Mutating a minibinder against a DUF3846 domain-containing protein

Our target is a DUF3846 domain-containing protein from Domibacillus, with this sequence: MSVFTSQMRIYTVNFNTEKMMYEAEILEIPIESGAHQSNALNEILECDGVDIVDYSEDIALIVDDQGKFKPGNPVFEIVVEDGYKLELYGKIVFARNVYNEDSVDLAGLSLEEIEKLRNSLHINLIGILK

We start from this minibinder: LLRRYETTAAGVREEFDRAADELEENPDLGIRIEYNIHTQELTITYPARGYKIIFTPVGEDKFIGEEYPL

In silico complex, binder last:
């Protein structure tokens, strides 16, 4: 039985299609080592596997890797830090990129980083999957 | 202001779906769907029709729709 778990802070955005309202959350999730990092993310995203893409060098976007095939998911257009646009499907998780010698891992965001992200994020709802 | 009315999330969803479908089918019409994450206002712009609609949340399952000329 484990009694200790490190936590990481993430920021999530979604669009509630029943309420037609934007939803954003700051969450603390357990840090899992190695390939198991995705278990907590899979639960948050209600999916079986995730895609990870860059918002910036330091910030990752994590989404359901099958999100474009799931009816009811919001369709987002997001402008990343470099200025180009991504089309993403479903809830979006933001986390920190940590660059190690042989890997890139996910880590938590500070409250300062989340506030900066909230104020600078360019995201638009362009559809709801049928 | 051309028109102001009250509606529900379902009514907003219907208008959103119509605009999204029309945009997909006819991109040259220039239909725009924009969402302000700070105010939660949803704006649908119909250039060919000459107006836009702004949906503003005002309560639980309650929105005000406002149509403005372009």
């Amino acid at each position: 039985m484990s009694v200790f778990t490190s936590q990481m802070r993430i920021y999530t955005v979604n669009f509630n299609t029943e309420k037609m309202m934007y939803e954003a959350e700051i969450l603390e999730i357990p840090i899992e080592s190695g390939a198991h990092q995705s278990n907590a993310l899979n639960e948050i995203l209600e999916c079986d596997g995730v895609d990870i893409v860059d918002y910036s060098e330091d910030i990752a976007l994590i989404v359901d890797d099958q999100g474009k095939f799931k009816p009811g998911n919001p369709v987002f257009e997001i402008v990343v830090e470099d200025g180009y646009k991504l089309e993403l499907y479903g809830k979006i998780v933001f986390a920190r990129n940590v660059y190690n010698e042989d890997s890139v891992d996910l880590a938590g965001l500070s409250l300062e980083e989340i506030e900066k992200l909230r104020n600078s994020l360019h995201i638009n709802l362009i559809g709801i999957l049928k | 202001l051309l028109r102001r009315y009250e509606t529900t999330a379902a009514g907003v969803r219907e208008e959103f779906d119509r605009a999204a479908d029309e945009l997909e089918e006819n991109p040259d019409l220039g239909i725009r769907i924009e969402y302000n994450i700070h105010t939660q206002e949803l704006t649908i712009t119909y250039p060919a029709r000459g107006y836009k609609i702004i949906f503003t949340p005002v309560g639980e399952d309650k929105f005000i729709g406002e149509e403005y000329p372009l």

Every structure and every change in binding that I describe is a computational prediction, and none has been confirmed by measurement.

Let's begin with E34K, on the binder's second strand, where the glutamate only grazes the target's N124. Following this mutation, the binder is predicted to bind more weakly, so the starting sequence remains our baseline. The lysine grazes N124 too. Perhaps the glutamate has some value that the contacts don't show.

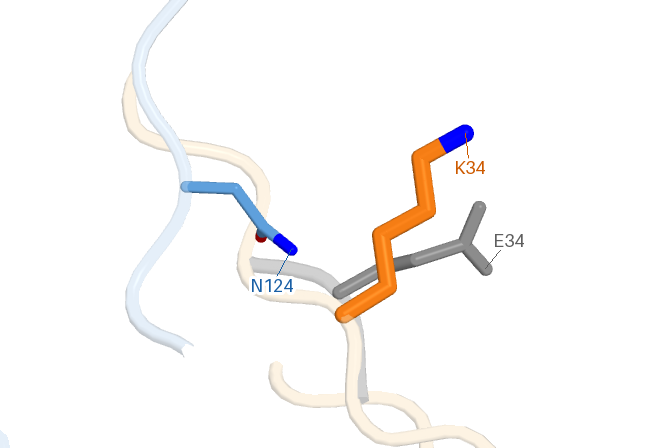
E34K beside the target's N124, with the old side chain in gray, the new one in orange and the target in blue. Throughout, dashed lines are the polar contacts of just the one model drawn; the description keeps to bonds found in a majority of the models.

Next door is I33L. The isoleucine makes a backbone hydrogen bond to the target's N124. For this variant, the interface is predicted to bind better, and L33 enters the baseline. Leucine makes the same hydrogen bond, so the contacts offer no explanation. One possibility is that a side chain branching farther from the backbone sits more comfortably here.

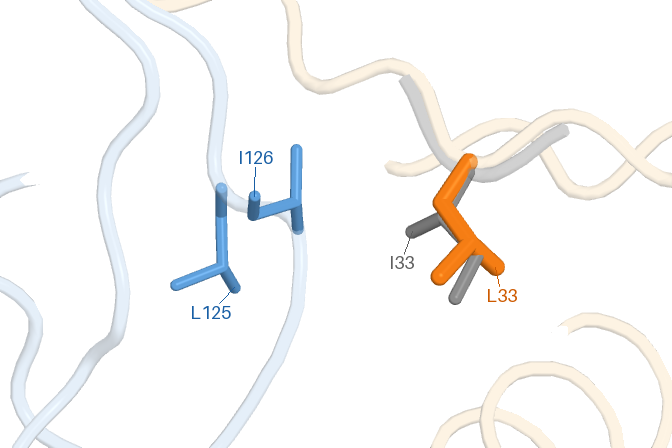
I33L with the target's L125 and I126.

Now take Q40R, on the third strand. The glutamine rests against the target's M21 and hydrogen-bonds to the backbone of its Y22. The computed call is worse, and we keep glutamine. Arginine still touches M21, but the bond to Y22 is gone, as is the backbone bond between binder L33 and target N124. I suspect the long, charged side chain disturbs how the neighboring strands meet.

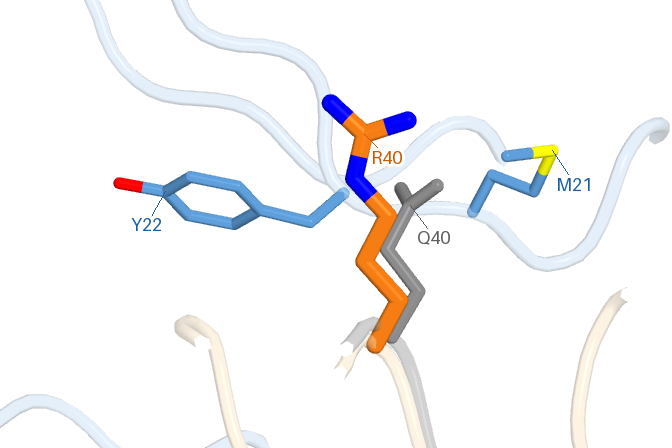
Q40R with the target's M21 and Y22.

Back on the second strand, L33F replaces the leucine whose backbone bonds to the target's N124. In terms of predicted binding, this is neither a gain nor a loss, so leucine stays. Phenylalanine preserves the bond and adds contact with target I126, while binder A9 loses touch with target M20. There seems to be room for a ring, but the gain and the loss may cancel.

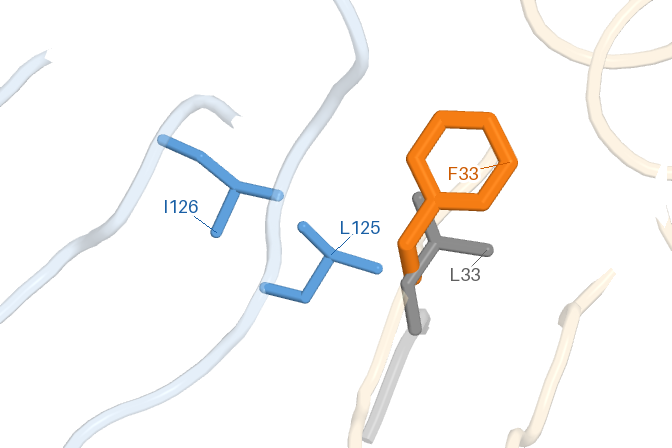
L33F with the target's L125 and I126.

E25D shortens a glutamate on the first helix that has no consistent contact with the target. This design comes in as a predicted improvement on the baseline, and we carry D25 forward with L33. The aspartate has no consistent contact either. Any benefit is presumably indirect, perhaps through the binder's own conformation.

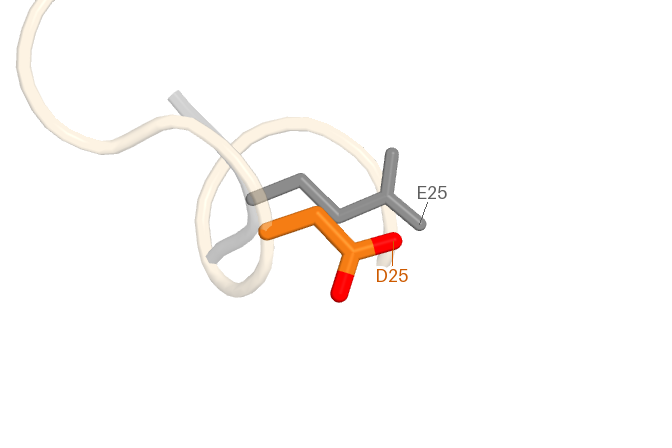
E25D, with no target residue near enough to be drawn.

N36D puts a negative charge on the second strand, replacing an asparagine that makes no lasting contact with the target. This variant is one to drop, as it is expected to bind worse. Aspartate finds no partner on the target, so the contacts leave this unexplained. Notice that a position can affect the prediction without touching the target.

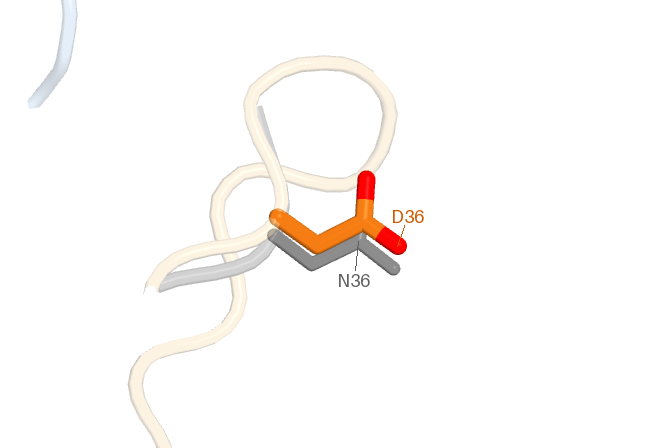
N36D, with no target residue close enough to show.

Now consider F16W, on the first helix. The phenylalanine lies against the target's M20, L125, G127 and I128. Following this mutation, the binder is modelled to bind more weakly, and the baseline stands. Tryptophan reaches the same residues, but binder L33 loses its backbone bond to target N124. The larger ring probably fits only by nudging the partners out of alignment.

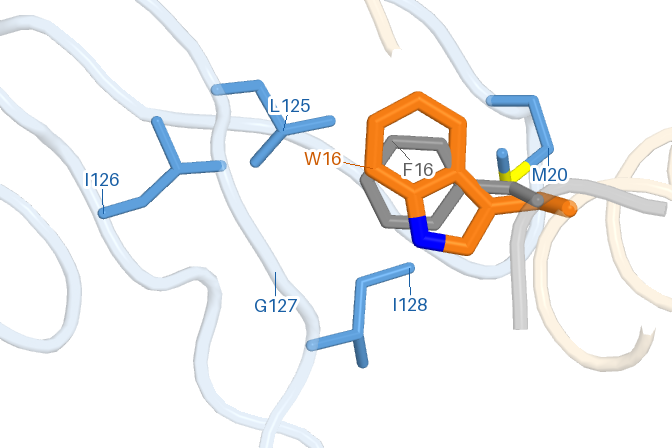
F16W among the target's M20, L125, I126, G127 and I128.

With E34L, we return to the glutamate that brushes the target's N124. For this variant, the interface is predicted to bind far worse, so E34 stays. Leucine brushes N124 just as lightly, and again the contacts don't account for the result. Since both a positive and a hydrophobic replacement fare poorly, the acidic group may be supporting the binder's fold or charge balance.

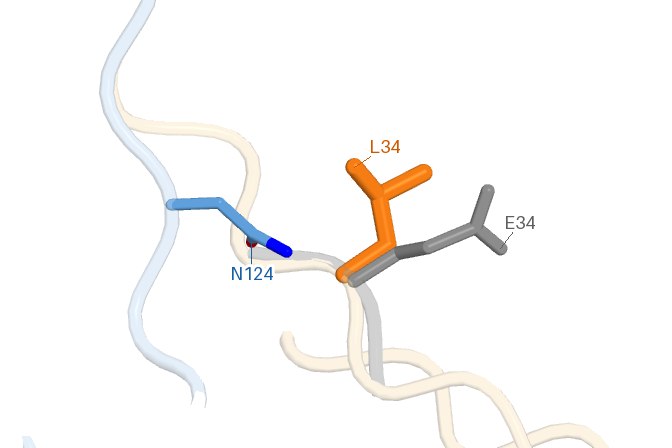
E34L beside the target's N124.

A9E changes an alanine on the first helix that nestles against the target's K19 and M20. Here the computed call is far worse, and we keep alanine. Glutamate touches K19 but not M20. Binder F63 also loses target M20, and binder P57 loses target M21. Meanwhile, binder R13 gains a hydrogen bond to the backbone of target T17, and binder Y35 picks up target M21. You might expect an acid to suit a neighboring lysine, but this reshuffling suggests that its bulk displaces the binder.

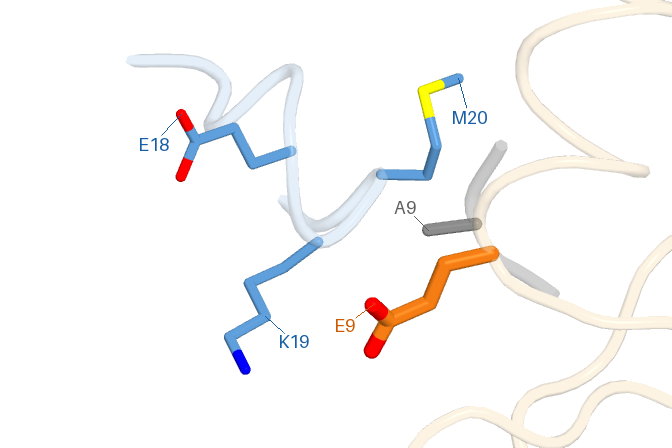
A9E with the target's E18, K19 and M20.

F16A removes the ring that covers the target's M20, L125, G127 and I128. In terms of predicted binding, it is a large step backward, and we leave it behind. Alanine manages only a faint contact with M20. Binder Y35 gains target L125, but binder L33 loses its bond to target N124, and binder P57 parts from target M21. The likely cost is a hollow where the ring used to bury nonpolar surface.

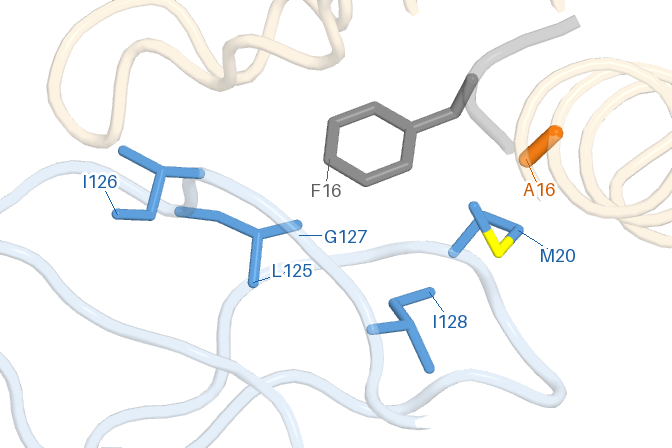
F16A among the target's M20, L125, I126, G127 and I128.

What about F16L? It puts an aliphatic side chain in place of that same ring, which spans target M20 and the stretch from L125 to I128. This design registers as a large predicted regression, so phenylalanine stays. Leucine holds on to I128 alone. Taking the replacements together, I infer that being hydrophobic is not enough, and that this patch suits a flat ring of phenylalanine's size.

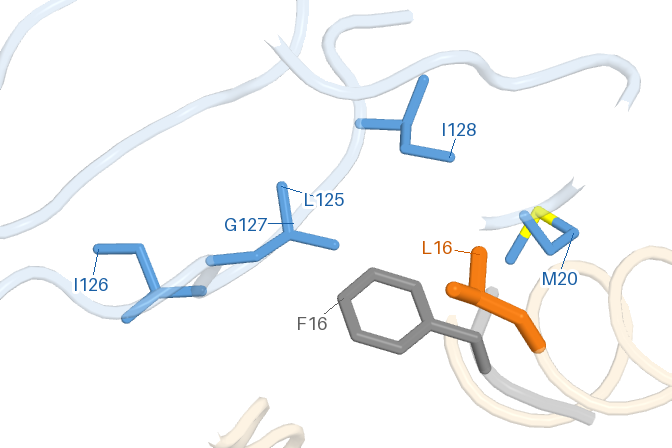
F16L among the target's M20, L125, I126, G127 and I128.

I37M takes us to a binder loop, where isoleucine leans on the target's Y22 and I123. We drop this variant, because its predicted binding is worse. Methionine keeps both contacts, and binder F16 gains target I126, but binder P57 and F63 lose target M21 and M20, respectively. The compact, branched isoleucine may seat the binder more firmly than a flexible methionine does.

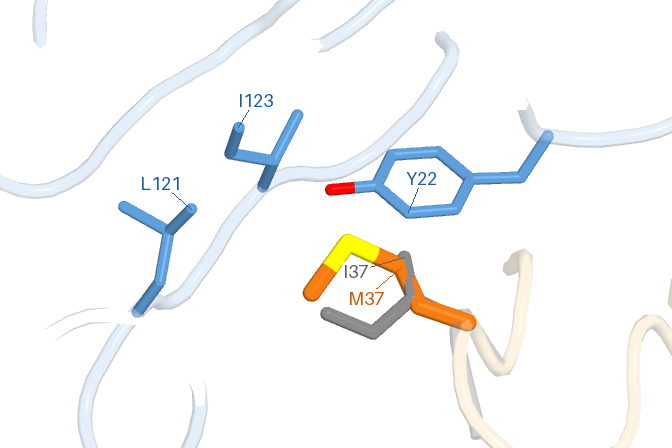
I37M with the target's Y22, L121 and I123.

On the fourth strand, P57A replaces a proline that presses against the target's M21. Following this mutation, the binder is expected to bind more weakly, and proline remains. Alanine scarcely reaches M21. A contact appears between binder H38 and target N119, but it apparently cannot make up for the nonpolar surface of the proline ring.

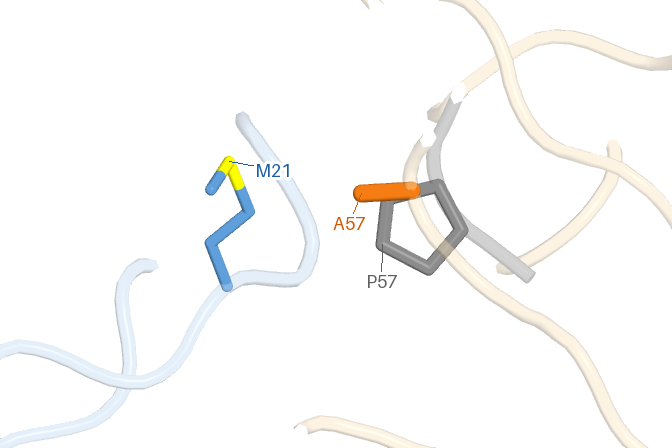
P57A beside the target's M21.

V12S, on the first helix, changes a valine that sits against the target's M20. For this variant, the modelled interface binds far worse, and we retain valine. Serine hardly meets M20. A small hydroxyl-bearing side chain is a poor match for methionine, so the likely cause is lost hydrophobic packing, although serine could also make the helix less stable.

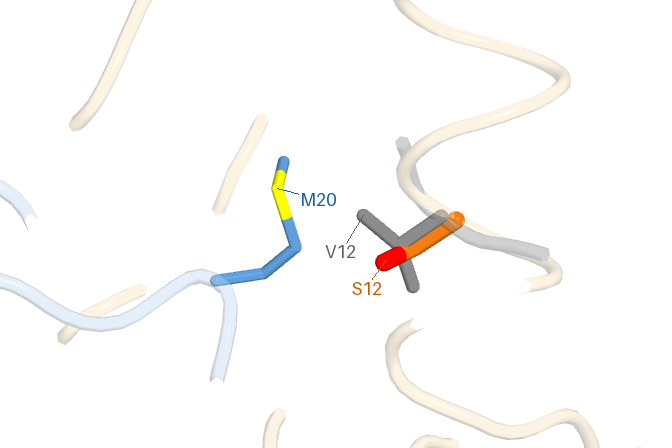
V12S beside the target's M20.

Farther along that helix is A20Q, at a binder alanine with no persistent target contact. The computed call is better, and Q20 joins L33 and D25 in the baseline. The glutamine lies along the target's G127 and K130 and hydrogen-bonds to the backbone of its I128. It seems long enough to cross a gap that alanine leaves open, and its amide is a natural partner for exposed backbone.

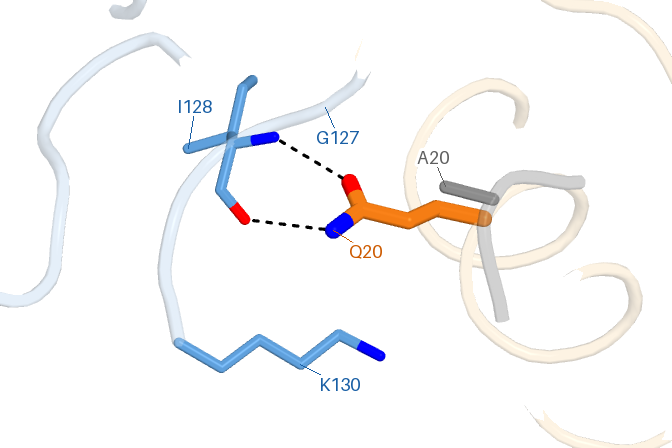
A20Q with the target's G127, I128 and K130.

F63M, on the fifth strand, replaces a phenylalanine in contact with the target's M20. In terms of predicted binding, this is a step backward, so F63 stays. The new methionine only skims M20. A broad, rigid ring probably encloses that target side chain better than a slender, flexible chain can.

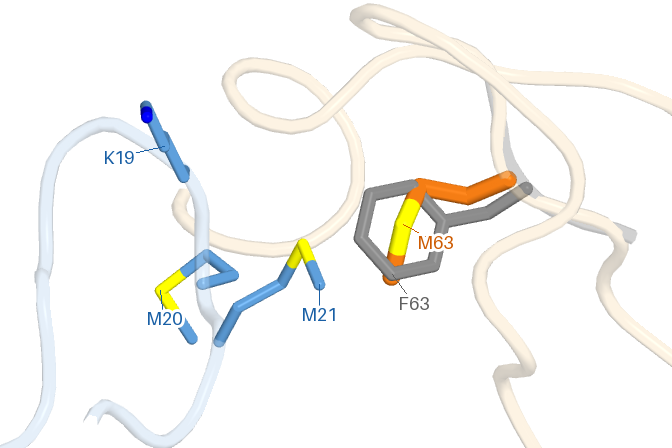
F63M with the target's K19, M20 and M21.

Q40N shortens the glutamine on the third strand, whose contact in the current baseline is a hydrogen bond to the backbone of target Y22. This design comes in with essentially no predicted change, and we stay with glutamine. Asparagine gives up the bond and settles against target M21. That particular bond therefore looks dispensable, which suggests that arginine's trouble has more to do with size or charge.

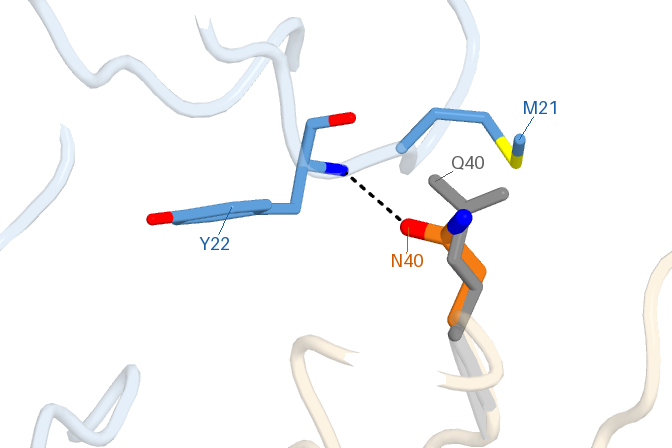
Q40N with the target's M21 and Y22.

A9R puts a positive charge in place of the alanine next to the target's K19 and M20. This variant is predicted to bind far worse, and we drop it. Arginine keeps K19 but loses M20, and binder F63 loses target M20 as well. Glutamate causes those same losses with the opposite charge, so size is the more likely problem.

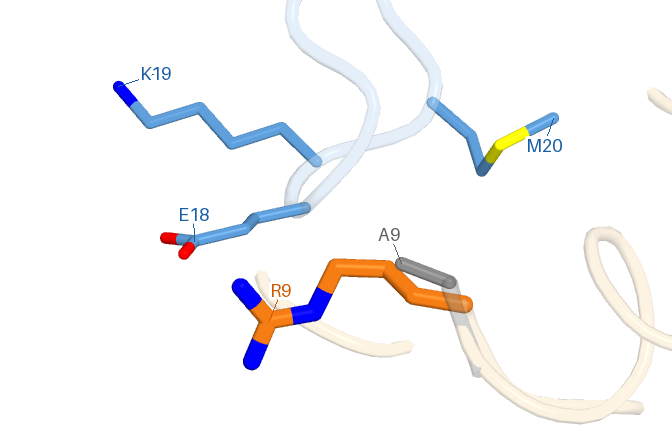
A9R with the target's E18, K19 and M20.

The best design, then, carries I33L, E25D and A20Q. It is predicted to bind far better than the starting design, and its interface is modelled with confidence. Here is its sequence: LLRRYETTAAGVREEFDRAQDELEDNPDLGIRLEYNIHTQELTITYPARGYKIIFTPVGEDKFIGEEYPL

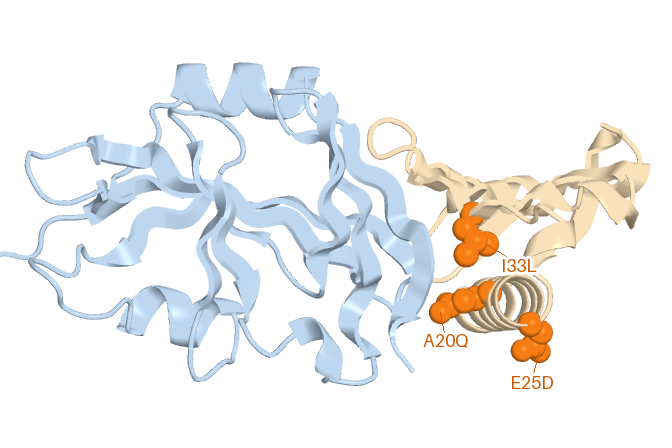
The whole final complex, with the target in pale blue, the binder in pale orange and the side chains from A20Q, E25D and I33L as orange spheres.

So what does this target want from a binder? The predictions favor a close-fitting nonpolar enclosure for the target's M20, built from a tiny binder side chain at A9, a compact hydrophobic one at V12, and phenylalanine rings at F16 and F63, with R13 alongside. Binder F16 also extends across the target's L125, G127 and I128.

Along the second strand, they favor backbone hydrogen bonds from binder L33 and Y35 to target N124, with leucine or phenylalanine preferred at binder position 33. The aromatic Y35 also meets the target's F15 and Y22, the branched binder I37 covers target Y22 and I123, and binder P57 rests on target M21. On the polar side, they favor either amide at binder position 40, and a glutamine at binder position 20 that reaches the backbone of target I128. Nearby, the binder's acidic D21 and E24 form salt bridges with target K130 in the final model, though no mutation tests them.

The predictions argue against long side chains at binder position 9, any of the tested size changes at 16, serine at 12, arginine at 40, alanine at 57, and methionine at 37 or 63. They also favor keeping the binder's D25, E34 and N36, for reasons the contacts do not reveal.